Engineer: How does a helical binder grip a site where small side chains and exposed backbone lie among aromatic and basic residues? The target is Troponin C-akin-1 protein from Drosophila melanogaster.

Target sequence: MGQAKKVSSALSKLFVYGALKYGQPSNSILASSGNGFAKFWCKATTTQKLPLVIATRYNIPFLLNKPGVGYYVTGEIYEVDDRMLNSLDNLEDCEEIYTREMHDMNIGVGEGTVPCWVYLLQKYPENLLSLRYLSSYENSTTHPYIMRHRRTHKHPAQDDLTYEAQN

Starting minibinder, 79 residues: QSYYDLFFDEDGNPINMLELYAEASAGLSEEERLELLRAINDAFQRALEQEGDDYSDEQLDQLEEQNAAFARMINAAQQ

This is the structural model for those sequences.
């Protein structure tokens, strides 16, 4: 047991566009040391147009994996460790449908792009594409985002993201 | 372990965690203050996750409001 362990400082970049953004309802998840490490890095935009919509009875912002549709979406990049990524992977919001991918993000005029993890909705009913597209998310006071701990087990969010739920 | 008595008094009214933080953080270094902020934020997160059904809607509003304030302070301290 005489070997010194090298402290890992490897951080990934995570682009957030919805409830995890600074000042938005779920940002405290990123602030929790029990979940891992996260530190705000900069504002950014997507390099592709993507649909950002508010969907389900819980008013959840989703970024749909349909390049070329919608707007260039503004958001925030956080530096995160692997524990934080694992914590976010295990969140129950829209499980099995939500996946993370690497996407390049614009970080400013003349600053170039940087590869970031992004959580996208891969499978979704086609009628989500008929919802209003946003370029930036902000929680609404009239149609507020419903925090996970307030949601009923009787109606998980994914019930509103299946083809049958949209009929 | 219950988080209720950490956040609410015997009458069910919210304890002002910002005031407790201000008192407990007196004399701490910047690093120690950040650790305390994170510990309080963790307690809010755990209470909501594990004991959310034990709170009234009004109590949940108070927990969420204070938790958001602590998250903002953590973000500011990391800048």
């Amino acid at each position: 047991m005489g070997q010194a362990k090298k402290v890992s400082s490897a951080l990934s970049k995570l682009f957030v566009y919805g409830a995890l953004k600074y000042g938005q309802p779920s940002n405290s998840i990123l602030a929790s040391s029990g979940n891992g490490f996260a530190k705000f890095w900069c504002k950014a935009t997507t390099t592709q147009k993507l649909p950002l919509v508010i969907a389900t009875r819980y008013n959840i912002p989703f970024l749909l994996n349909k390049p070329g549709v919608g707007y260039y979406v503004t958001g925030e990049i956080y530096e995160v460790d692997d524990r934080m990524l694992n914590s976010l992977d295990n969140l129950e919001d829209c499980e099995e449908i939500y996946t993370r991918e690497m996407h390049d993000m614009n970080i400013g005029v003349g600053e170039g792009t940087v590869p970031c993890w992004v959580y996208l909705l891969q499978k979704y009913p086609e009628n989500l594409l008929s919802l209003r597209y946003l370029s930036s998310y902000e929680n609404s006071t009239t149609h507020p985002y419903i925090m996970r701990h307030r949601r009923t087990h009787k109606h998980p969010a994914q019930d509103d993201l299946t083809y049958e739920a949209q009929n | 372990q219950s988080y209720y008595d950490l956040f609410f008094d015997e009458d069910g009214n919210p304890i002002n965690m910002l005031e407790l933080y201000a008192e407990a953080s007196a004399g701490l270094s910047e690093e120690e203050r950040l650790e305390l902020l994170r510990a309080i934020n963790d307690a809010f997160q755990r209470a909501l996750e594990q004991e959310g059904d034990d709170y009234s809607d009004e109590q949940l509003d108070q927990l969420e409001e204070q938790n958001a304030a602590f998250a903002r302070m953590i973000n500011a301290a990391q800048q």

Analyst: Polar groups that give up water need new partners, while nonpolar surfaces need a close fit. Every structure and outcome here is a computed prediction, not an experimental result.

Engineer: Do the binder replacements N41L, A76F and Q78R reduce affinity for the target?

Analyst: Yes, predicted affinity falls sharply. Asn41 in helix 2 and Gln78 in helix 3 originally hydrogen-bond to the backbone of target Ser28 and Ala38 respectively, while Ala76 has no steady contact. The variant has no reliable pose, so the cause is unclear. The starting sequence remains the working design.

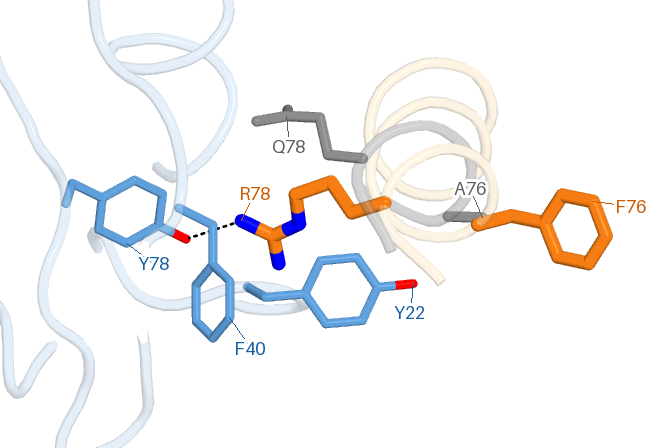
Q78R and A76F near target Tyr22, Phe40 and Tyr78, with the old binder overlaid on the new pose, old side chains gray, new ones orange and target residues blue. Dashes in these pictures mark polar contacts in a single prediction; the text counts only contacts that most of the models share.

Engineer: What is the impact of N41L, N67E and Q78R?

Analyst: Predicted binding strength decreases, so they are dropped. Leu41 trades a backbone hydrogen bond for broader packing, Glu67 in helix 3 bonds to target Ser28, and Arg78 holds target Ala38 but loses its neighbour Lys39. Binder Asp42 also loses its bonds to target Ser33, which may outweigh the gains.

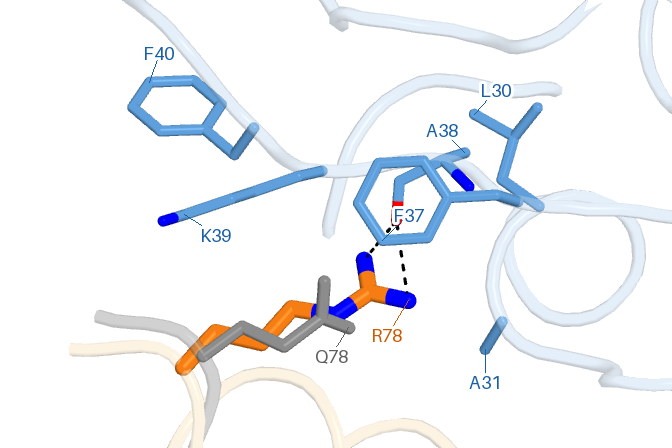
Q78R near target Ala38, Lys39 and Phe40.

Engineer: Tighter or looser binding after Q45Y, R46H and E64D?

Analyst: Much looser, as modelled. In the working design, Gln45 rests against target Ser28, Arg46 only grazes the surface, and Glu64 engages target His149 and Arg150. A shorter aspartate might not reach that pair, but the variant's placement is too uncertain to tell.

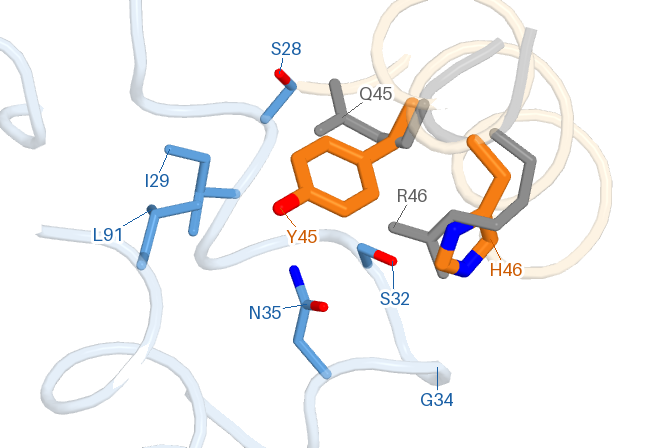
Q45Y and R46H near target Ser28, Ser32 and Asn35.

Engineer: Predict the effect of R46D, L48N and Q79M on complex formation.

Analyst: It is predicted to be disfavoured, with some doubt, and none is kept. Binder positions 46 and 79 lose their faint contacts, while Asn48 in helix 2 still meets target His149, though with a more polar side chain. Binder Asn41 shifts its backbone bond from target Ser28 to Ser32. No clear cause emerges.

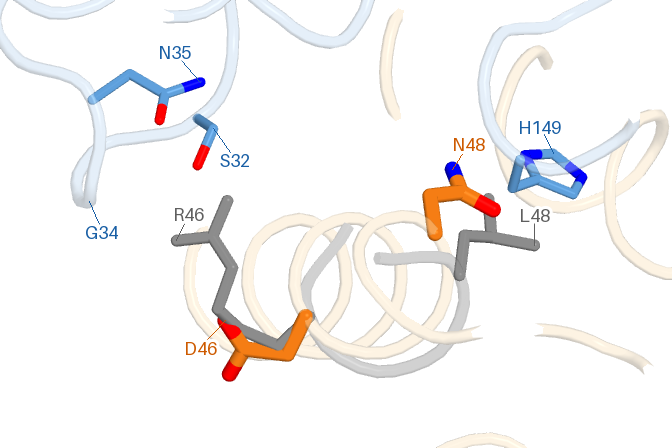
L48N and R46D with target Ser32, Asn35 and His149.

Engineer: Your verdict on P14A, R38E, N75H and Q78R: a help, a hindrance or neither?

Analyst: A large predicted help, and all four enter the working design. In helix 3, His75 gives up asparagine's bond to target Asn27 but lies against both Tyr22 and Phe40 of the target, plausible partners for a ring. Arg78 bonds to the target backbone at Leu30 and Ala31 as well as Ala38, and its guanidinium is well suited to carbonyl oxygens.

Glu38 touches target Ser33 as arginine did, and loop position 14 makes no steady contact. Elsewhere, binder Asp57 gains a salt bridge with target Arg150, and binder Gln79 engages target Phe40. No single replacement can take the credit.

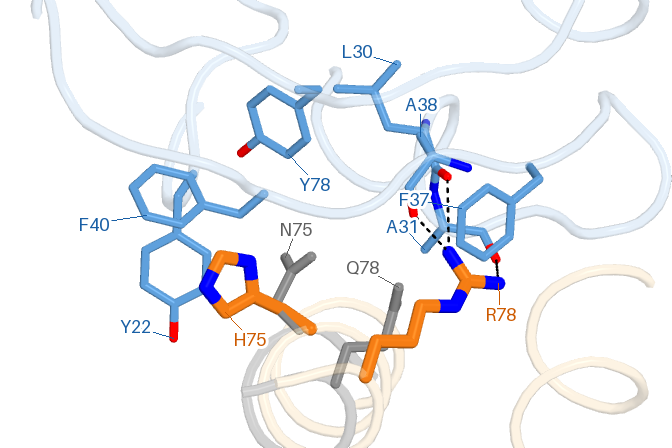
Q78R and N75H among target Tyr22, Leu30, Ala31, Ala38 and Phe40.

Engineer: Do L48H and Q79L reduce affinity?

Analyst: Yes, computed affinity drops steeply. His48 still meets target His149. At the binder's end, Leu79 keeps the packing against target Phe40 but loses glutamine's bond to that backbone. Binder Asp57 and Asn67 also lose their links to target Arg150 and Ser28, so lost polar pairings may explain the drop.

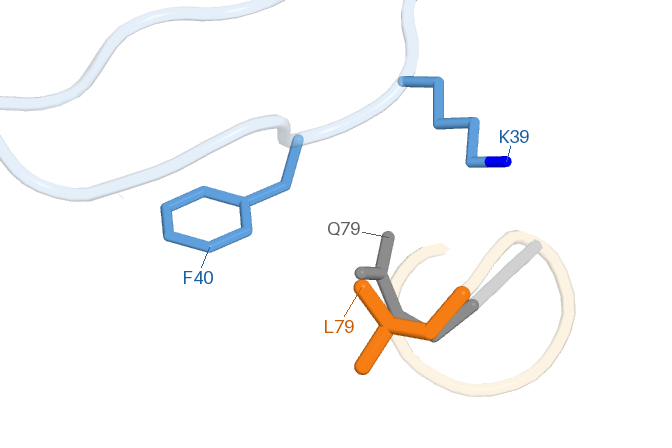
Q79L beside target Lys39 and Phe40.

Engineer: Identify the impact of N41I, D42Q, L48H and Q79M.

Analyst: Expected binding strength decreases greatly, and no dependable pose emerges. In the working design, Asp42 in helix 2 bonds to target Ser32 and Ser33 and the backbone of Ser33 and Gly34. Longer, neutral glutamine may fit those donors poorly, although the other replacements also alter contacting residues.

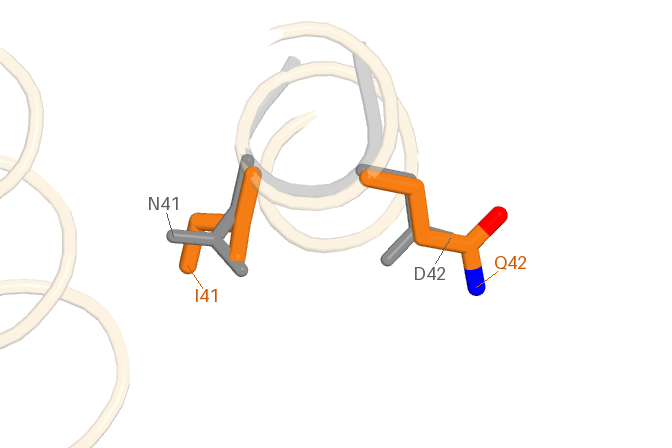
D42Q and N41I, with the old binder overlaid on the new pose.

Engineer: Tighter or looser after D42Y, H75I and Q79Y?

Analyst: Far looser, by prediction. Tyr42 merely leans on target Gly34, giving up aspartate's hydrogen bonds. Ile75 keeps target Tyr22 but exchanges Phe40 for Ala31 and Tyr78, while binder Tyr79 touches target Phe40 without the backbone bond. Bulk seems a poor substitute for these polar contacts.

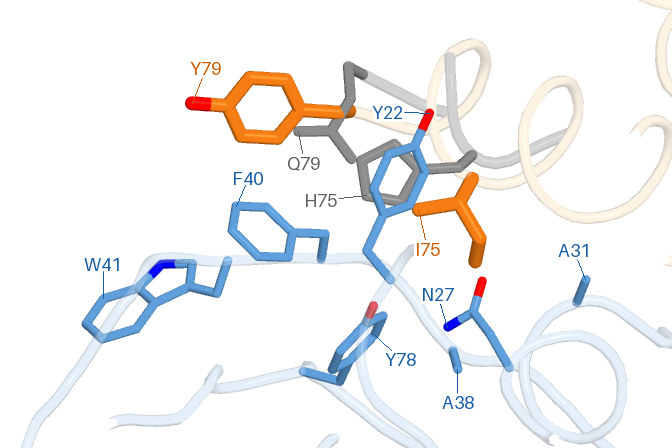
H75I and Q79Y near target Tyr22, Ala31, Phe40 and Tyr78.

Engineer: What do you predict for complex formation with E38R, Q45D and I74L?

Analyst: It is predicted to be strongly disfavoured. Beforehand, binder Glu38 touches target Ser33, Gln45 bonds to target Ser28, and Ile74 in helix 3 covers target Ala31. Charge, reach and branching change together, and without a credible pose their effects cannot be separated.

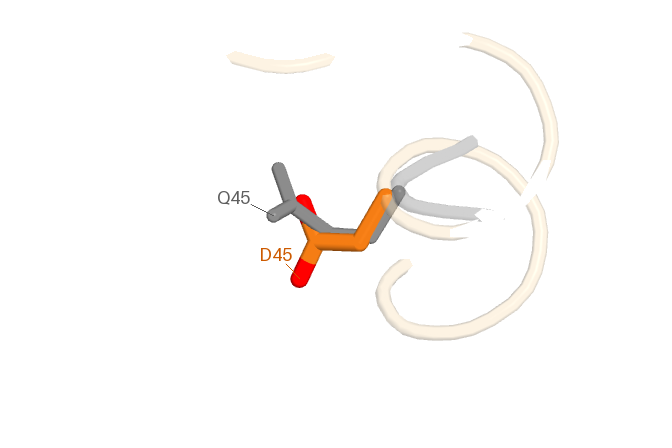
Q45D, with the old binder superimposed on the new pose.

Engineer: Are S2K and Q45M a help, a hindrance or neither?

Analyst: A slight predicted help, and both are carried forward. Met45 in helix 2 gives up the hydrogen bond to target Ser28 but spreads across that residue, Ile29 and Ser32, as a flexible nonpolar chain can. Binder position 2 has no steady contact either way, though its added charge could matter.

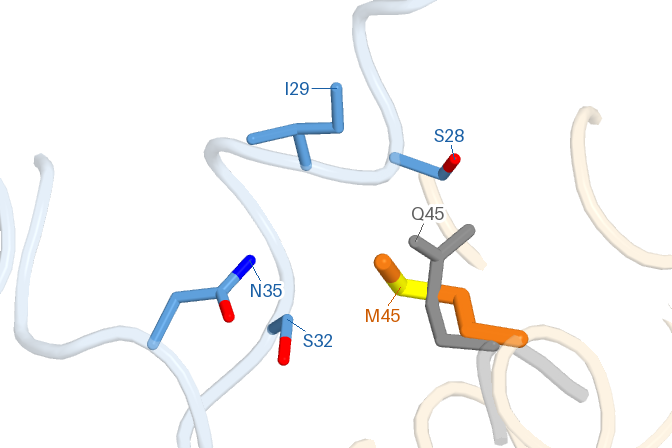
Q45M beside target Ser28, Ile29 and Ser32.

Engineer: Do E38Q and H75F reduce affinity?

Analyst: Yes, modelled affinity decreases. Gln38 adds a bond to the backbone of target Ala31, and Phe75 touches a broader patch than histidine, including target Leu30 and Tyr78. However, it leaves target Phe40, and binder Arg78 loses its bonds to target Leu30 and Ala31. The larger ring may be displacing a useful neighbour.

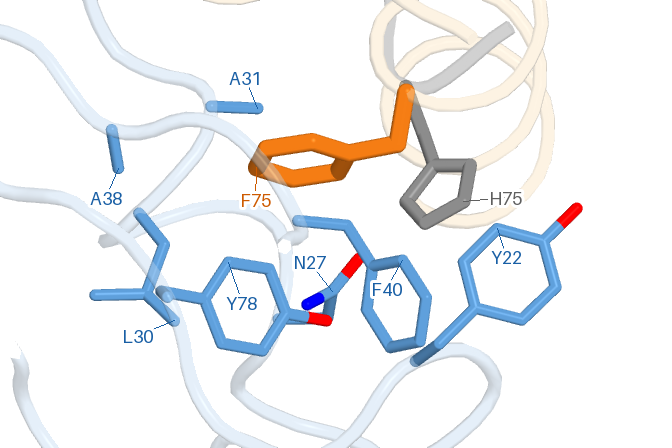
H75F among target Tyr22, Leu30, Ala31, Phe40 and Tyr78.

Engineer: How do D42Q, L48Q and A71F affect binding strength?

Analyst: It is predicted to decrease greatly. Ala71 in helix 3 sits against target Ser28, where phenylalanine may not fit. This step also replaces the binder's hydrogen-bonding Asp42 and its Leu48, which rests on target His149. With no trustworthy pose, each remains a suspect.

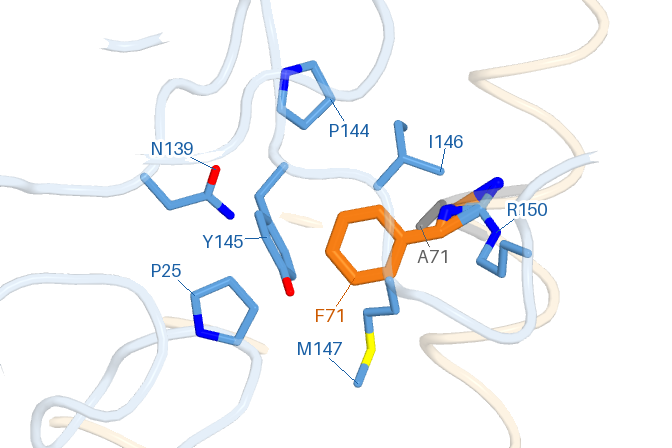
A71F near target Pro25, Met147 and Arg150, with the old binder overlaid on the new pose.

Engineer: Tighter or looser with D61E, I74L and H75K?

Analyst: Much looser is the prediction, with no settled placement. In the working design, Asp61 pairs with target Arg150, Ile74 covers target Ala31, and His75 meets the target's aromatic rings. Lysine lacks histidine's flat face, and even the conservative replacements change length or branching, so any could spoil the fit.

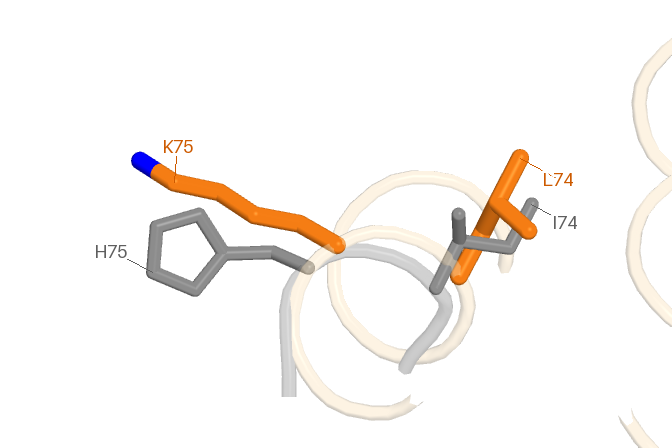
H75K and I74L, with the old binder laid over the new pose.

Engineer: Predict the outcome of A43G, M45A and E65A.

Analyst: They are predicted to leave complex formation about the same, and the working design stays. Binder positions 43 and 65 have no steady contact before or after. Ala45 loses methionine's packing against target Ser28, Ile29 and Ser32, which suggests that this packing is dispensable.

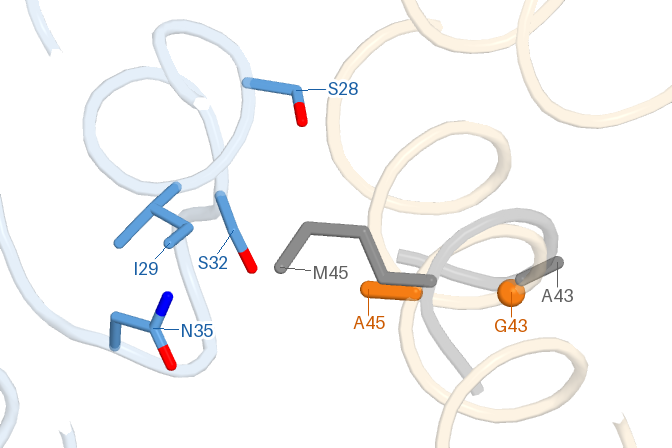
M45A and A43G with target Ser28, Ile29 and Ser32.

Engineer: What is your verdict on L48M, L60H, I74Y and H75M?

Analyst: A large predicted hindrance. Binder Leu48 and Leu60 ordinarily lie against target His149 and Arg150, while binder Ile74 and His75 serve the other end of the site. Tyrosine may be too bulky over target Ala31, but the variant cannot be placed well enough to confirm that.

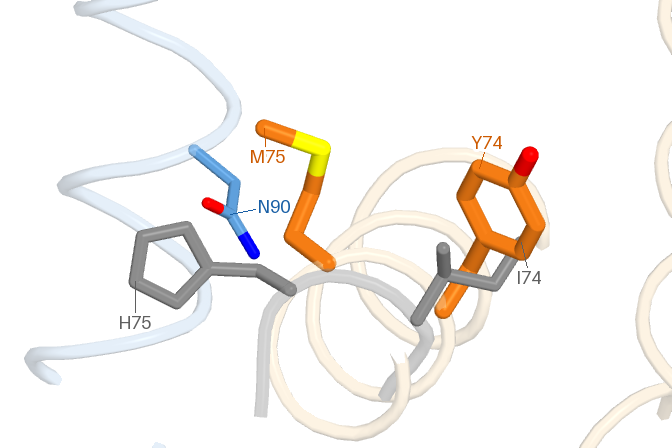
H75M and I74Y near target Asn90, with the old binder overlaid on the new pose.

Engineer: Do L20V, N41L and G52A reduce affinity?

Analyst: No, predicted affinity rises slightly, and all three are kept. By now binder Asn41 only brushes the target, so leucine packs against target Ala31 and Ser32 without sacrificing a steady hydrogen bond. That, or different accompanying replacements, may explain the contrast with earlier N41L steps. Ala52 newly grazes target His149 and may steady helix 2, while position 20 in helix 1 still has no steady contact.

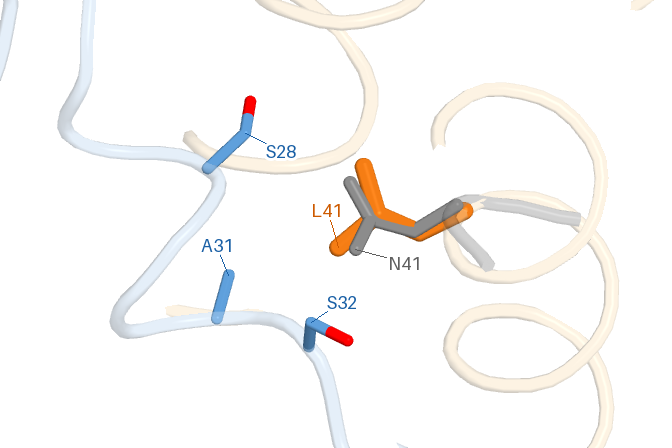
N41L beside target Ser28, Ala31 and Ser32.

Engineer: Identify the impact of L41Q, D42Y, E64S and R78V.

Analyst: Computed binding strength decreases sharply, and the pose is unresolved. Besides changing Leu41, this step removes the binder's Asp42 from the target serines, its Glu64 from target His149 and Arg150, and its Arg78 from the target backbone. Losing so many polar attachments together is a plausible cause.

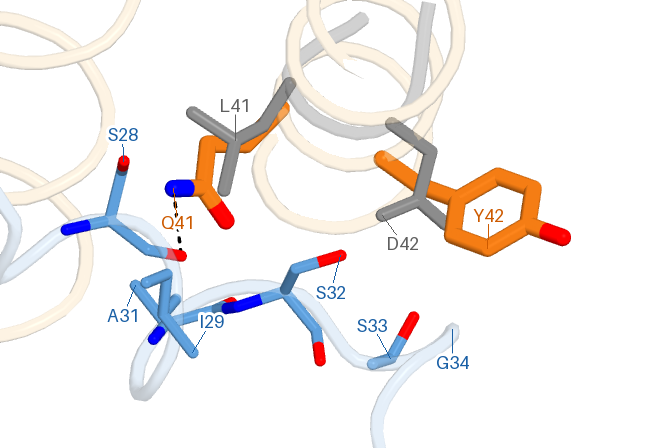
L41Q and D42Y near target Ala31, Ser32, Ser33 and Gly34.

Engineer: Which design comes out best overall?

Analyst: The one carrying S2K, P14A, L20V, R38E, N41L, Q45M, G52A, N75H and Q78R. It is predicted to bind far better than the start, with a confidently modelled interface.

Final sequence: QKYYDLFFDEDGNAINMLEVYAEASAGLSEEERLELLEAILDAFMRALEQEADDYSDEQLDQLEEQNAAFARMIHAARQ

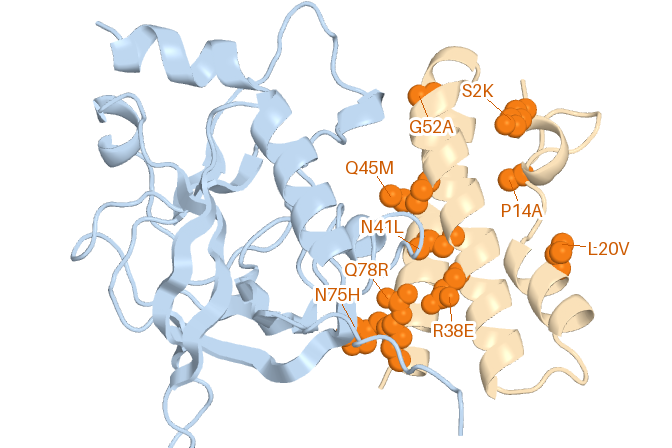
The final complex, with the target pale blue, the binder pale orange and side chains that differ from the start as orange spheres.

Engineer: What does this target want from a binder?

Analyst: The predictions favour well-placed polar groups on two helices, with moderate packing around them. On helix 2, that means a short carboxylate, Asp42, facing the target's Ser32 to Gly34 loop. Binder Leu41 and Leu48 supply nonpolar contact, while Met45 appears optional.

On helix 3, they favour keeping acidic Asp61 and Glu64, with Leu60 alongside, against the target's His149 and Arg150 patch. Binder Asn67 and small Ala71 face target Ser28, and branched Ile74 covers target Ala31. The largest gain comes in a step that includes His75, a compact ring against target Tyr22 and Phe40, and Arg78, a donor to exposed target backbone. It also brings Glu38 beside target Ser33 and a bond from binder Gln79 to the backbone of target Phe40.

The predictions disfavour variants that replace binder Asp42, shorten Glu64, enlarge Ala71, reshape Ile74 or His75, or trade Gln79's hydrogen bond for bulk. Because the replacements come in groups, these preferences are inferences, but extra packing generally seems not to repay the loss of a hydrogen-bond network.